Interviewer: The target is the NIF system FeS cluster assembly NifU C-terminal domain-containing protein from Actinomycetota.

Target sequence: MRTQVEETIEVIRPALQADGGDIILREVDETTGIVSVTLTGACGTCPASDQTLKAGIERIMRDRIDGITEVIAV

Starting minibinder sequence: SIAARARRLFREARRLLRRFGFDQSNITFVEKLENIVNAKDDGLLRDERRFARVLLEARRRRFRAFRRENPSDARRTERVIRLIERIIRVLAQ

In silico complex, binder last:
């Protein structure tokens, strides 16, 4: 699970960097399927875009990785 | 191709953003995202296209908020929003 999460993050990182932000993996809870990340830069400063971004990352992870339930920003 | 159609729309978006005087950060975002969409012709483009759509949707919401808060720029901002919507539709195909 963690390796697949790391691979997925590397797929999305270039586009996040294009938007002026980045993503840091904090934790993968394999029992609950909850992934904890930190979004840095411009990605964390606009409430209108934050929810769309989090939901999009979560959707991609759940589609790519069995057992993922939620992505949370910490 | 989807990538070719998207590339043309990205180029048009850059021209529009420059002409209307939007911040360089918007132009840089469009340039970098275009490069990502056009970097490969293989199956990895599928996931990259999906995430490019996510970022475009998020940026569209930012432009919608800007339009609401800046009525004097509303027509210019609306044209940018419509172009972003066209790119999103192409990438969804």
């Amino acid at each position: 699970m963690r390796t697949q999460v790391e691979e997925t993050i590397e797929v999305i990182r270039p586009a996040l960097q294009a938007d002026g932000g980045d993503i840091i993996l904090r934790e993968v809870d394999e029992t609950t399927g909850i992934v904890s990340v930190t979004l840095t830069g411009a990605c964390g400063t606009c409430p209108a875009s934050d929810q769309t971004l989090k939901a999009g990352i979560e959707r991609i992870m759940r589609d790519r990785i069995d057992g993922i339930t939620e992505v949370i920003a910490v | 191709s989807i990538a070719a159609r998207a590339r043309r729309l990205f180029r048009e978006a850059r021209r529009l953003l420059r002409r209307f005087g939007f911040d360089q950060s918007n132009i840089t975002f469009v340039e970098k995202l275009e490069n990502i969409v056009n970097a490969k012709d293989d199956g990895l483009l599928r996931d990259e296209r999906r995430f490019a759509r996510v970022l475009l949707e998020a940026r569209r919401r930012r432009f919608r908020a800007f339009r609401r808060e800046n009525p004097s720029d509303a027509r210019r901002t609306e044209r940018v929003i419509r172009l972003i919507e066209r790119i999103i539709r192409v990438l969804a195909q």

All structures and binding outcomes here are computed predictions, not measurements.

How does the first trial, D47M/F51L in the binder's third helix, fare?

Designer: It ranks worse. Originally, binder Asp47 forms a salt bridge with target Arg64, and binder Phe51 nestles among target Ile12, Ala15, Leu16, Ile57 and Ile60. The variant cannot be placed reliably on the target. Losing either the charge or the aromatic ring could be responsible.

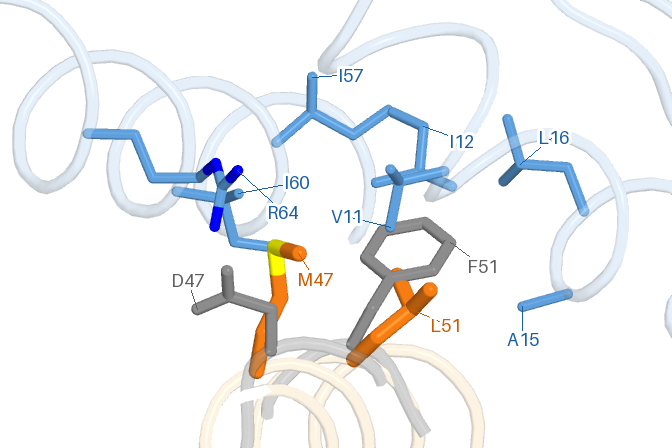
F51L and D47M with target residues including Leu16, Ile60 and Arg64, with old side chains in gray, new ones in orange and target residues in blue. Only one of the repeated predictions is pictured each time, with dashes for its possible hydrogen bonds; a bond that most other predictions lack is treated as absent in the text.

Interviewer: What about I36Q/A58V?

Designer: The pair is predicted to be neutral, so the parent sequence stays. Gln36, in the binder's second helix, still meets target Pro14 and Ala15, while Val58, in the third, keeps alanine's contacts with target Ser49 and Thr52.

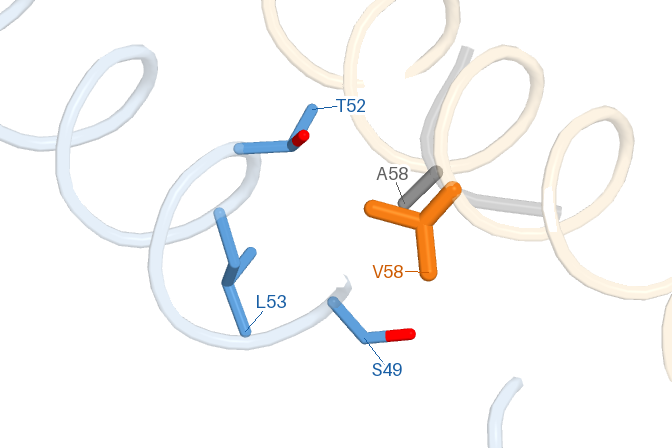
A58V beside target Ser49, Thr52 and Leu53.

Interviewer: And I36A/R50T?

Designer: Predicted binding is weaker, and the binder's placement is uncertain. Alanine offers less surface to target Pro14 and Ala15, and threonine cannot reproduce the salt bridge from Arg50, in the binder's third helix, to target Asp63. Either loss may matter.

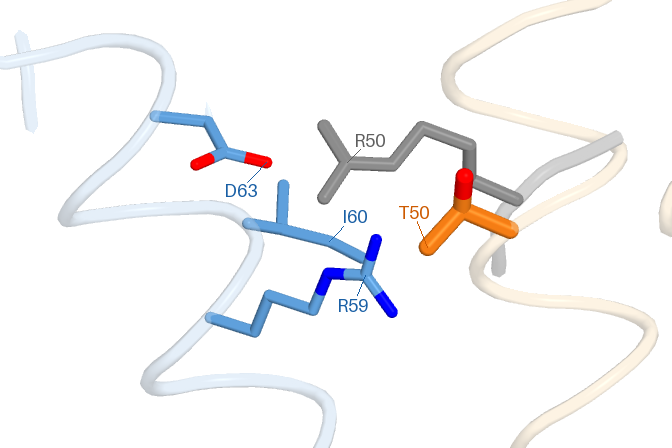
R50T near target Arg59, Ile60 and Asp63.

Interviewer: What does F51Y do?

Designer: It is predicted to be deleterious, leaving no dependable bound structure. Tyrosine adds only a hydroxyl, but the target patch around binder Phe51 is nonpolar, so burying a polar group there is probably costly.

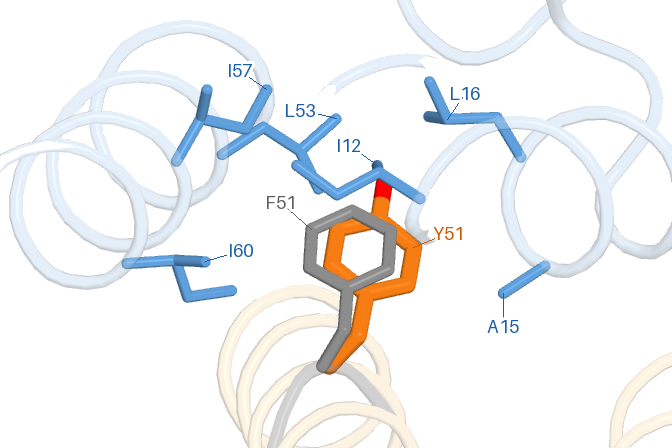
F51Y among target Ile12, Ala15, Leu16, Leu53, Ile57 and Ile60.

Interviewer: How does D47H compare?

Designer: It is inferior by the score, with no clear docking arrangement. Histidine gives up the negative charge that pairs with target Arg64, and its ring may offer nothing suitable in exchange.

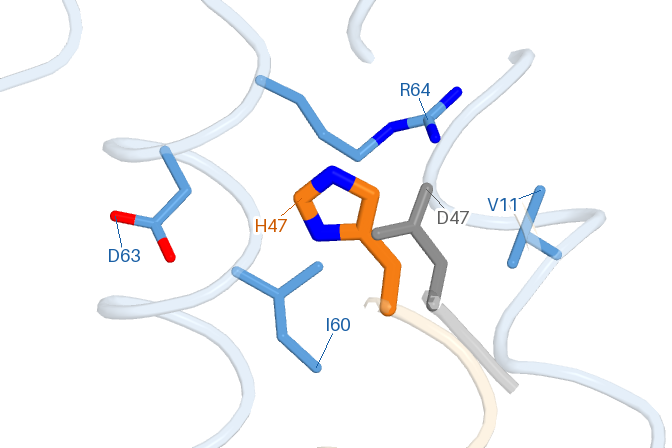
D47H with target Val11, Ile60, Asp63 and Arg64.

Interviewer: What happens with F29I, in the second helix?

Designer: This ranks worse, and the complex becomes uncertain. Binder Phe29 lies against target Asp19, and a shorter, branched isoleucine may not cover that surface as a flat ring does.

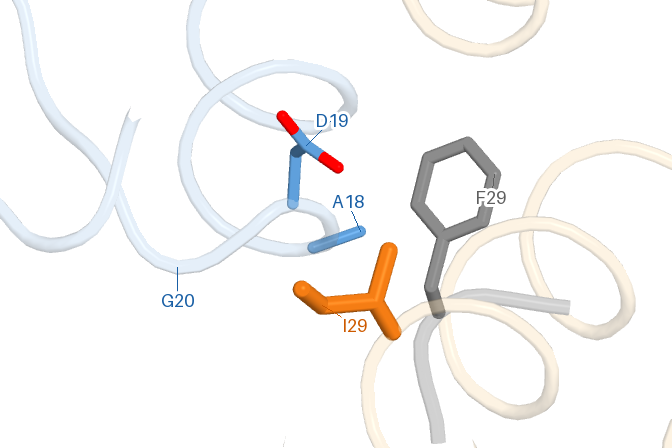
F29I beside target Ala18, Asp19 and Gly20.

Interviewer: What comes of I36V/R62V?

Designer: Predicted binding is far stronger, and this becomes the parent sequence. Val36 retains the contacts with target Pro14 and Ala15, while position 62, in the third helix, has no consistent target contact before or after. Binder Leu33 now reaches target Ala15 and Ala18, and binder Asp47 reaches target Ile60, though some third-helix contacts disappear. The smaller Val36 might let the second helix settle closer, but neither mutation can be credited alone.

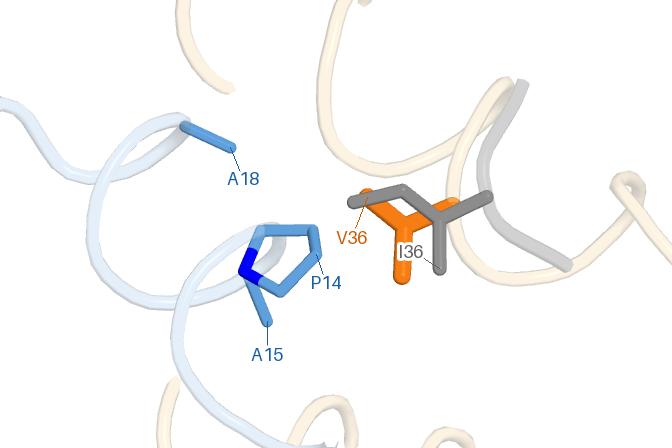
I36V next to target Pro14, Ala15 and Ala18.

Interviewer: On that parent sequence, what does E48K do?

Designer: It ranks better and is carried forward. Glu48, in the binder's third helix, rests against target Val11, whereas lysine only grazes it. Binder Phe29 gains target Ala18, and binder Phe51 and Val54 gain target Leu53, while a few other contacts go. The target is acidic overall, so the charge reversal may help, although Lys48 shows no salt bridge to it.

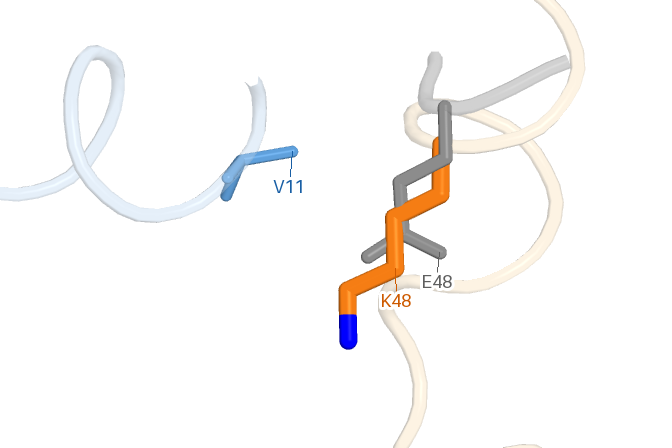
E48K beside target Val11.

Interviewer: How about V54T/A58L?

Designer: Predicted binding is much weaker, with no trustworthy placement. In the parent sequence, third-helix Val54 sits against target Thr52, Leu53 and Gly56, and binder Ala58 against target Ser49 and Thr52. Threonine brings polarity and leucine brings bulk to this close fit, and either could disturb it.

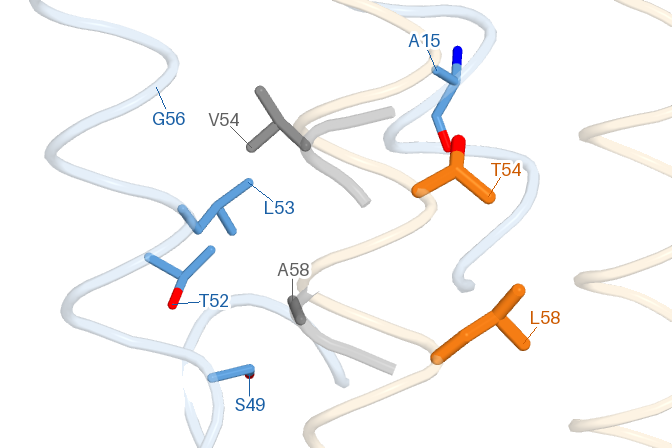
V54T and A58L laid onto the parent sequence's pose, with target residues including Ser49, Thr52, Leu53 and Gly56.

Interviewer: And K32L/V62R?

Designer: That ranks far worse, and no reliable complex emerges. It replaces second-helix Lys32, which leans on target Ala18, and restores arginine where binder Val62 just brushes target Cys46 and Ala48. Arginine may fit poorly there, but the two effects cannot be separated.

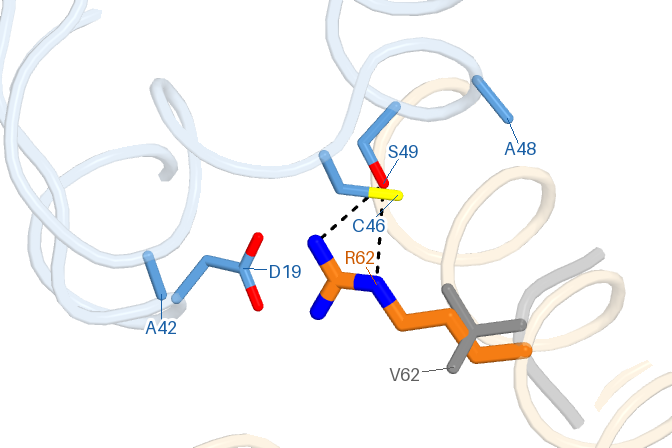
V62R with nearby target residues including Cys46, Ala48 and Ser49.

Interviewer: What does A58L do by itself?

Designer: It is predicted to be strongly deleterious, enough alone to leave the docking unresolved. Since valine is tolerated in the earlier pair, the space against target Ser49 and Thr52 seems to admit a small side chain but not leucine.

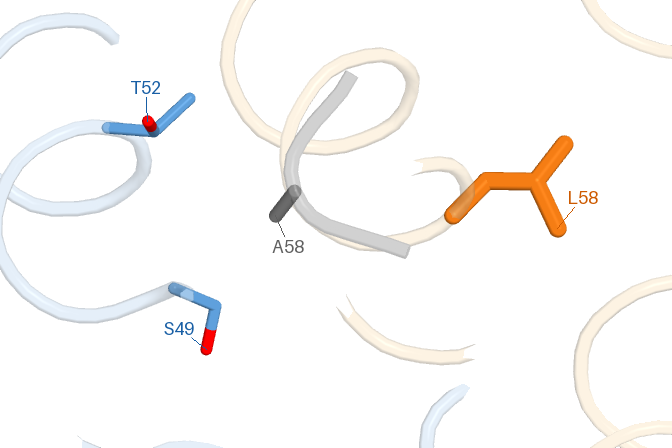
A58L laid onto the parent sequence's pose, beside target Ser49 and Thr52.

Interviewer: What about A4R, in the first helix?

Designer: It is far inferior by the score. Neither alanine nor arginine holds a contact with the target, yet the binder shifts, parting its Arg50 from target Ile60 and its Ala58 from target Ser49. The contacts do not explain why it moves.

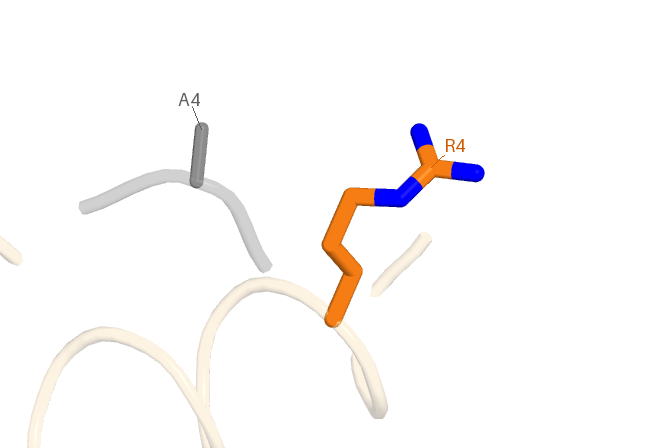
A4R with the old binder laid onto the new pose and no target residue close enough to draw.

Interviewer: How does L33W/R50N turn out?

Designer: Predicted binding is far weaker. Trp33, in the binder's second helix, keeps leucine's contact with target Ala15 and adds Asp19. Binder Asn50, however, loses arginine's hold on target Ile60 and Asp63. That loss is a plausible cause, though tryptophan's bulk may contribute.

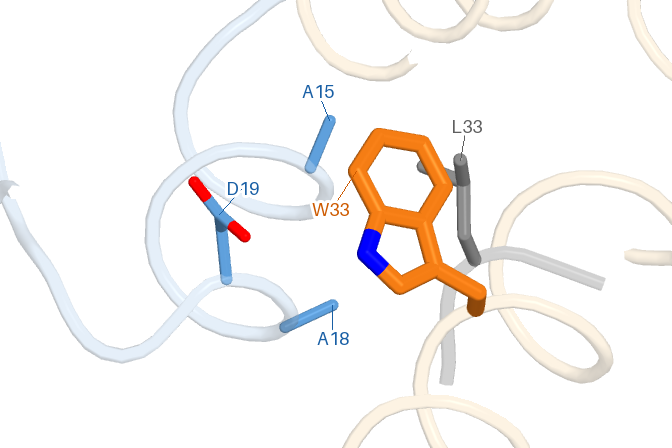
L33W near target Ala15, Ala18 and Asp19.

Interviewer: What is the result of F29E/L55F?

Designer: The pair ranks much worse and has no convincing placement. Glutamate would put a negative charge near target Asp19, where the ring used to lie. Phenylalanine may crowd the spot where Leu55, in the binder's third helix, meets target Ala15 and Leu16.

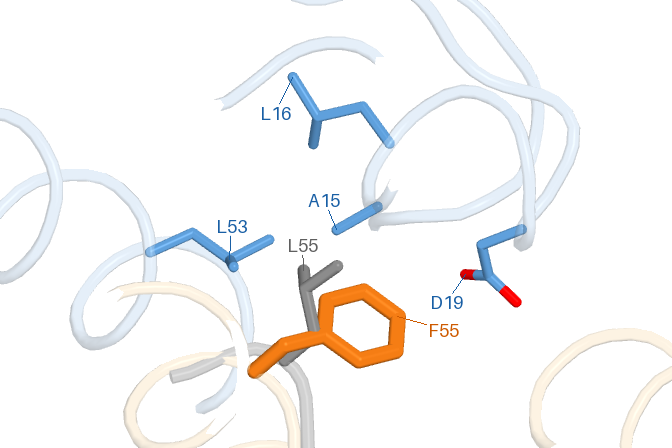
L55F with target Ala15, Leu16, Asp19 and Leu53.

Interviewer: And F29M?

Designer: It is predicted to be highly deleterious, and the bound arrangement is again uncertain. Methionine is hydrophobic, as is isoleucine, so hydrophobicity alone seems insufficient. The target surface at Ala18 and Asp19 probably favors phenylalanine's broad, rigid ring.

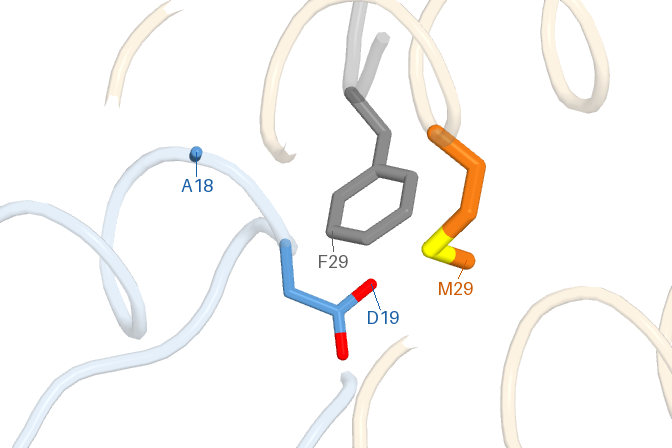
F29M laid onto the parent sequence's pose, beside target Ala18 and Asp19.

Interviewer: Where does D47V/L55H land?

Designer: It ranks about the same and is not kept. Binder Val47 loses the salt bridge but lies against target Val11 and Arg64. Binder His55 keeps target Ala15 and Leu16, adds Leu53 and hydrogen-bonds to Asp19, while binder Phe51 loses target Leu53. Gains may offset losses, so the bridge to Arg64 looks replaceable in this combination.

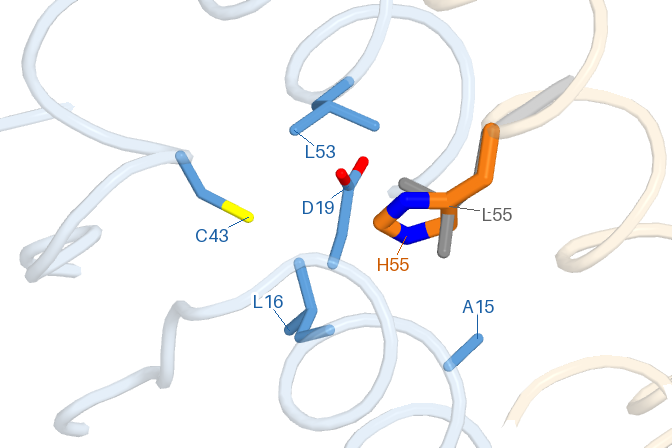
L55H among target residues including Ala15, Leu16, Asp19 and Leu53.

Interviewer: What does R50S do?

Designer: Predicted binding is much weaker. Serine only skims target Arg59, giving up arginine's contact with target Ile60 and its salt bridge to Asp63. This single mutation suggests that those interactions outweigh any repulsion between binder Arg50 and target Arg59.

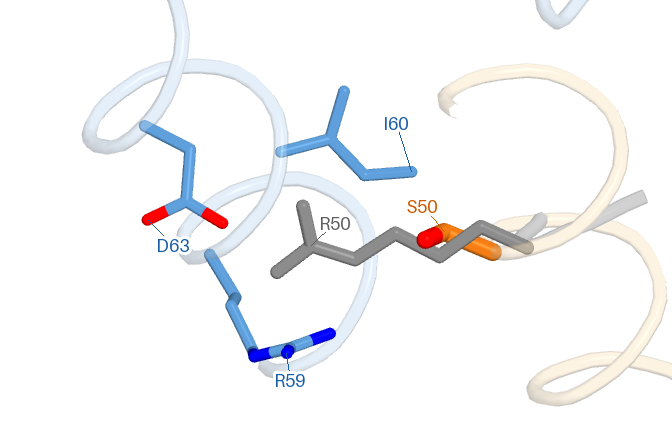
R50S beside target Arg59, Ile60 and Asp63.

Interviewer: And R50Y/R59I?

Designer: By the score, it is far inferior. Binder Tyr50 rests on target Arg59 and Ile60 but cannot form the salt bridge to Asp63. Replacing the binder's own Arg59, in its third helix, also removes a salt bridge to target Asp19, which isoleucine hardly reaches. Both losses may contribute.

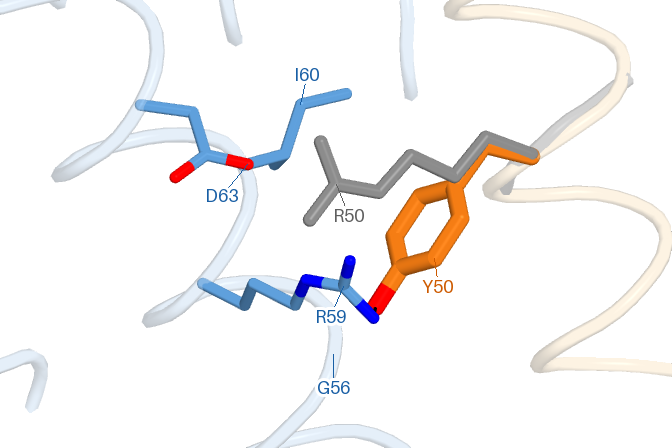
R50Y with target Gly56, Arg59, Ile60 and Asp63.

Interviewer: Which design is best overall?

Designer: The one carrying I36V/E48K/R62V. It ranks far better than the start, and its interface is predicted with confidence.

Final sequence: SIAARARRLFREARRLLRRFGFDQSNITFVEKLENVVNAKDDGLLRDKRRFARVLLEARRRVFRAFRRENPSDARRTERVIRLIERIIRVLAQ

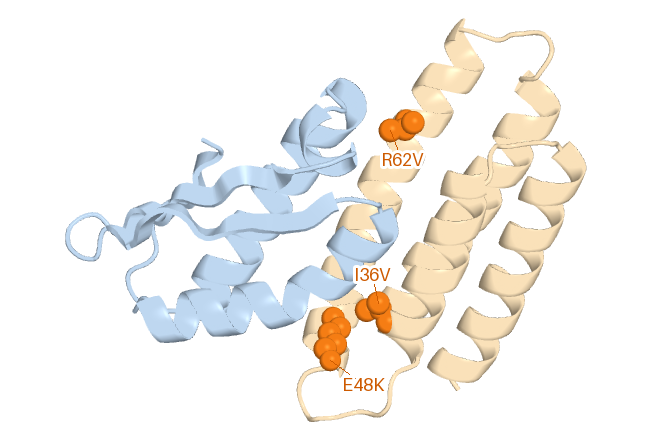
The whole final complex, with the target pale blue, the binder pale orange and the side chains from I36V/E48K/R62V as orange spheres.

Interviewer: What does this target want from a binder?

Designer: The predictions favor a closely fitted nonpolar center. Binder Phe51 fills the patch formed by target Ile12, Ala15, Leu16, Leu53, Ile57 and Ile60, supported by binder Val54 and Leu55. They also favor phenylalanine at binder position 29, against target Ala18 and Asp19, and a small side chain at 58, against target Ser49 and Thr52.

Around that center, the best-supported charged residue is binder Arg50, which reaches target Asp63. Binder Asp47 and Arg59 pair with target Arg64 and Asp19, respectively, and binder Arg61 hydrogen-bonds to target Thr52. Lysine is favored at binder position 48, as are valines at 36 and 62 taken together, while Val47 with His55 is tolerated.

The predictions argue against a hydroxyl on the ring at 51, aliphatic replacements at 29, leucine's bulk at 58, histidine at 47 and a short, uncharged residue at 50. They also disfavor arginine at 4, even though it lies away from the interface.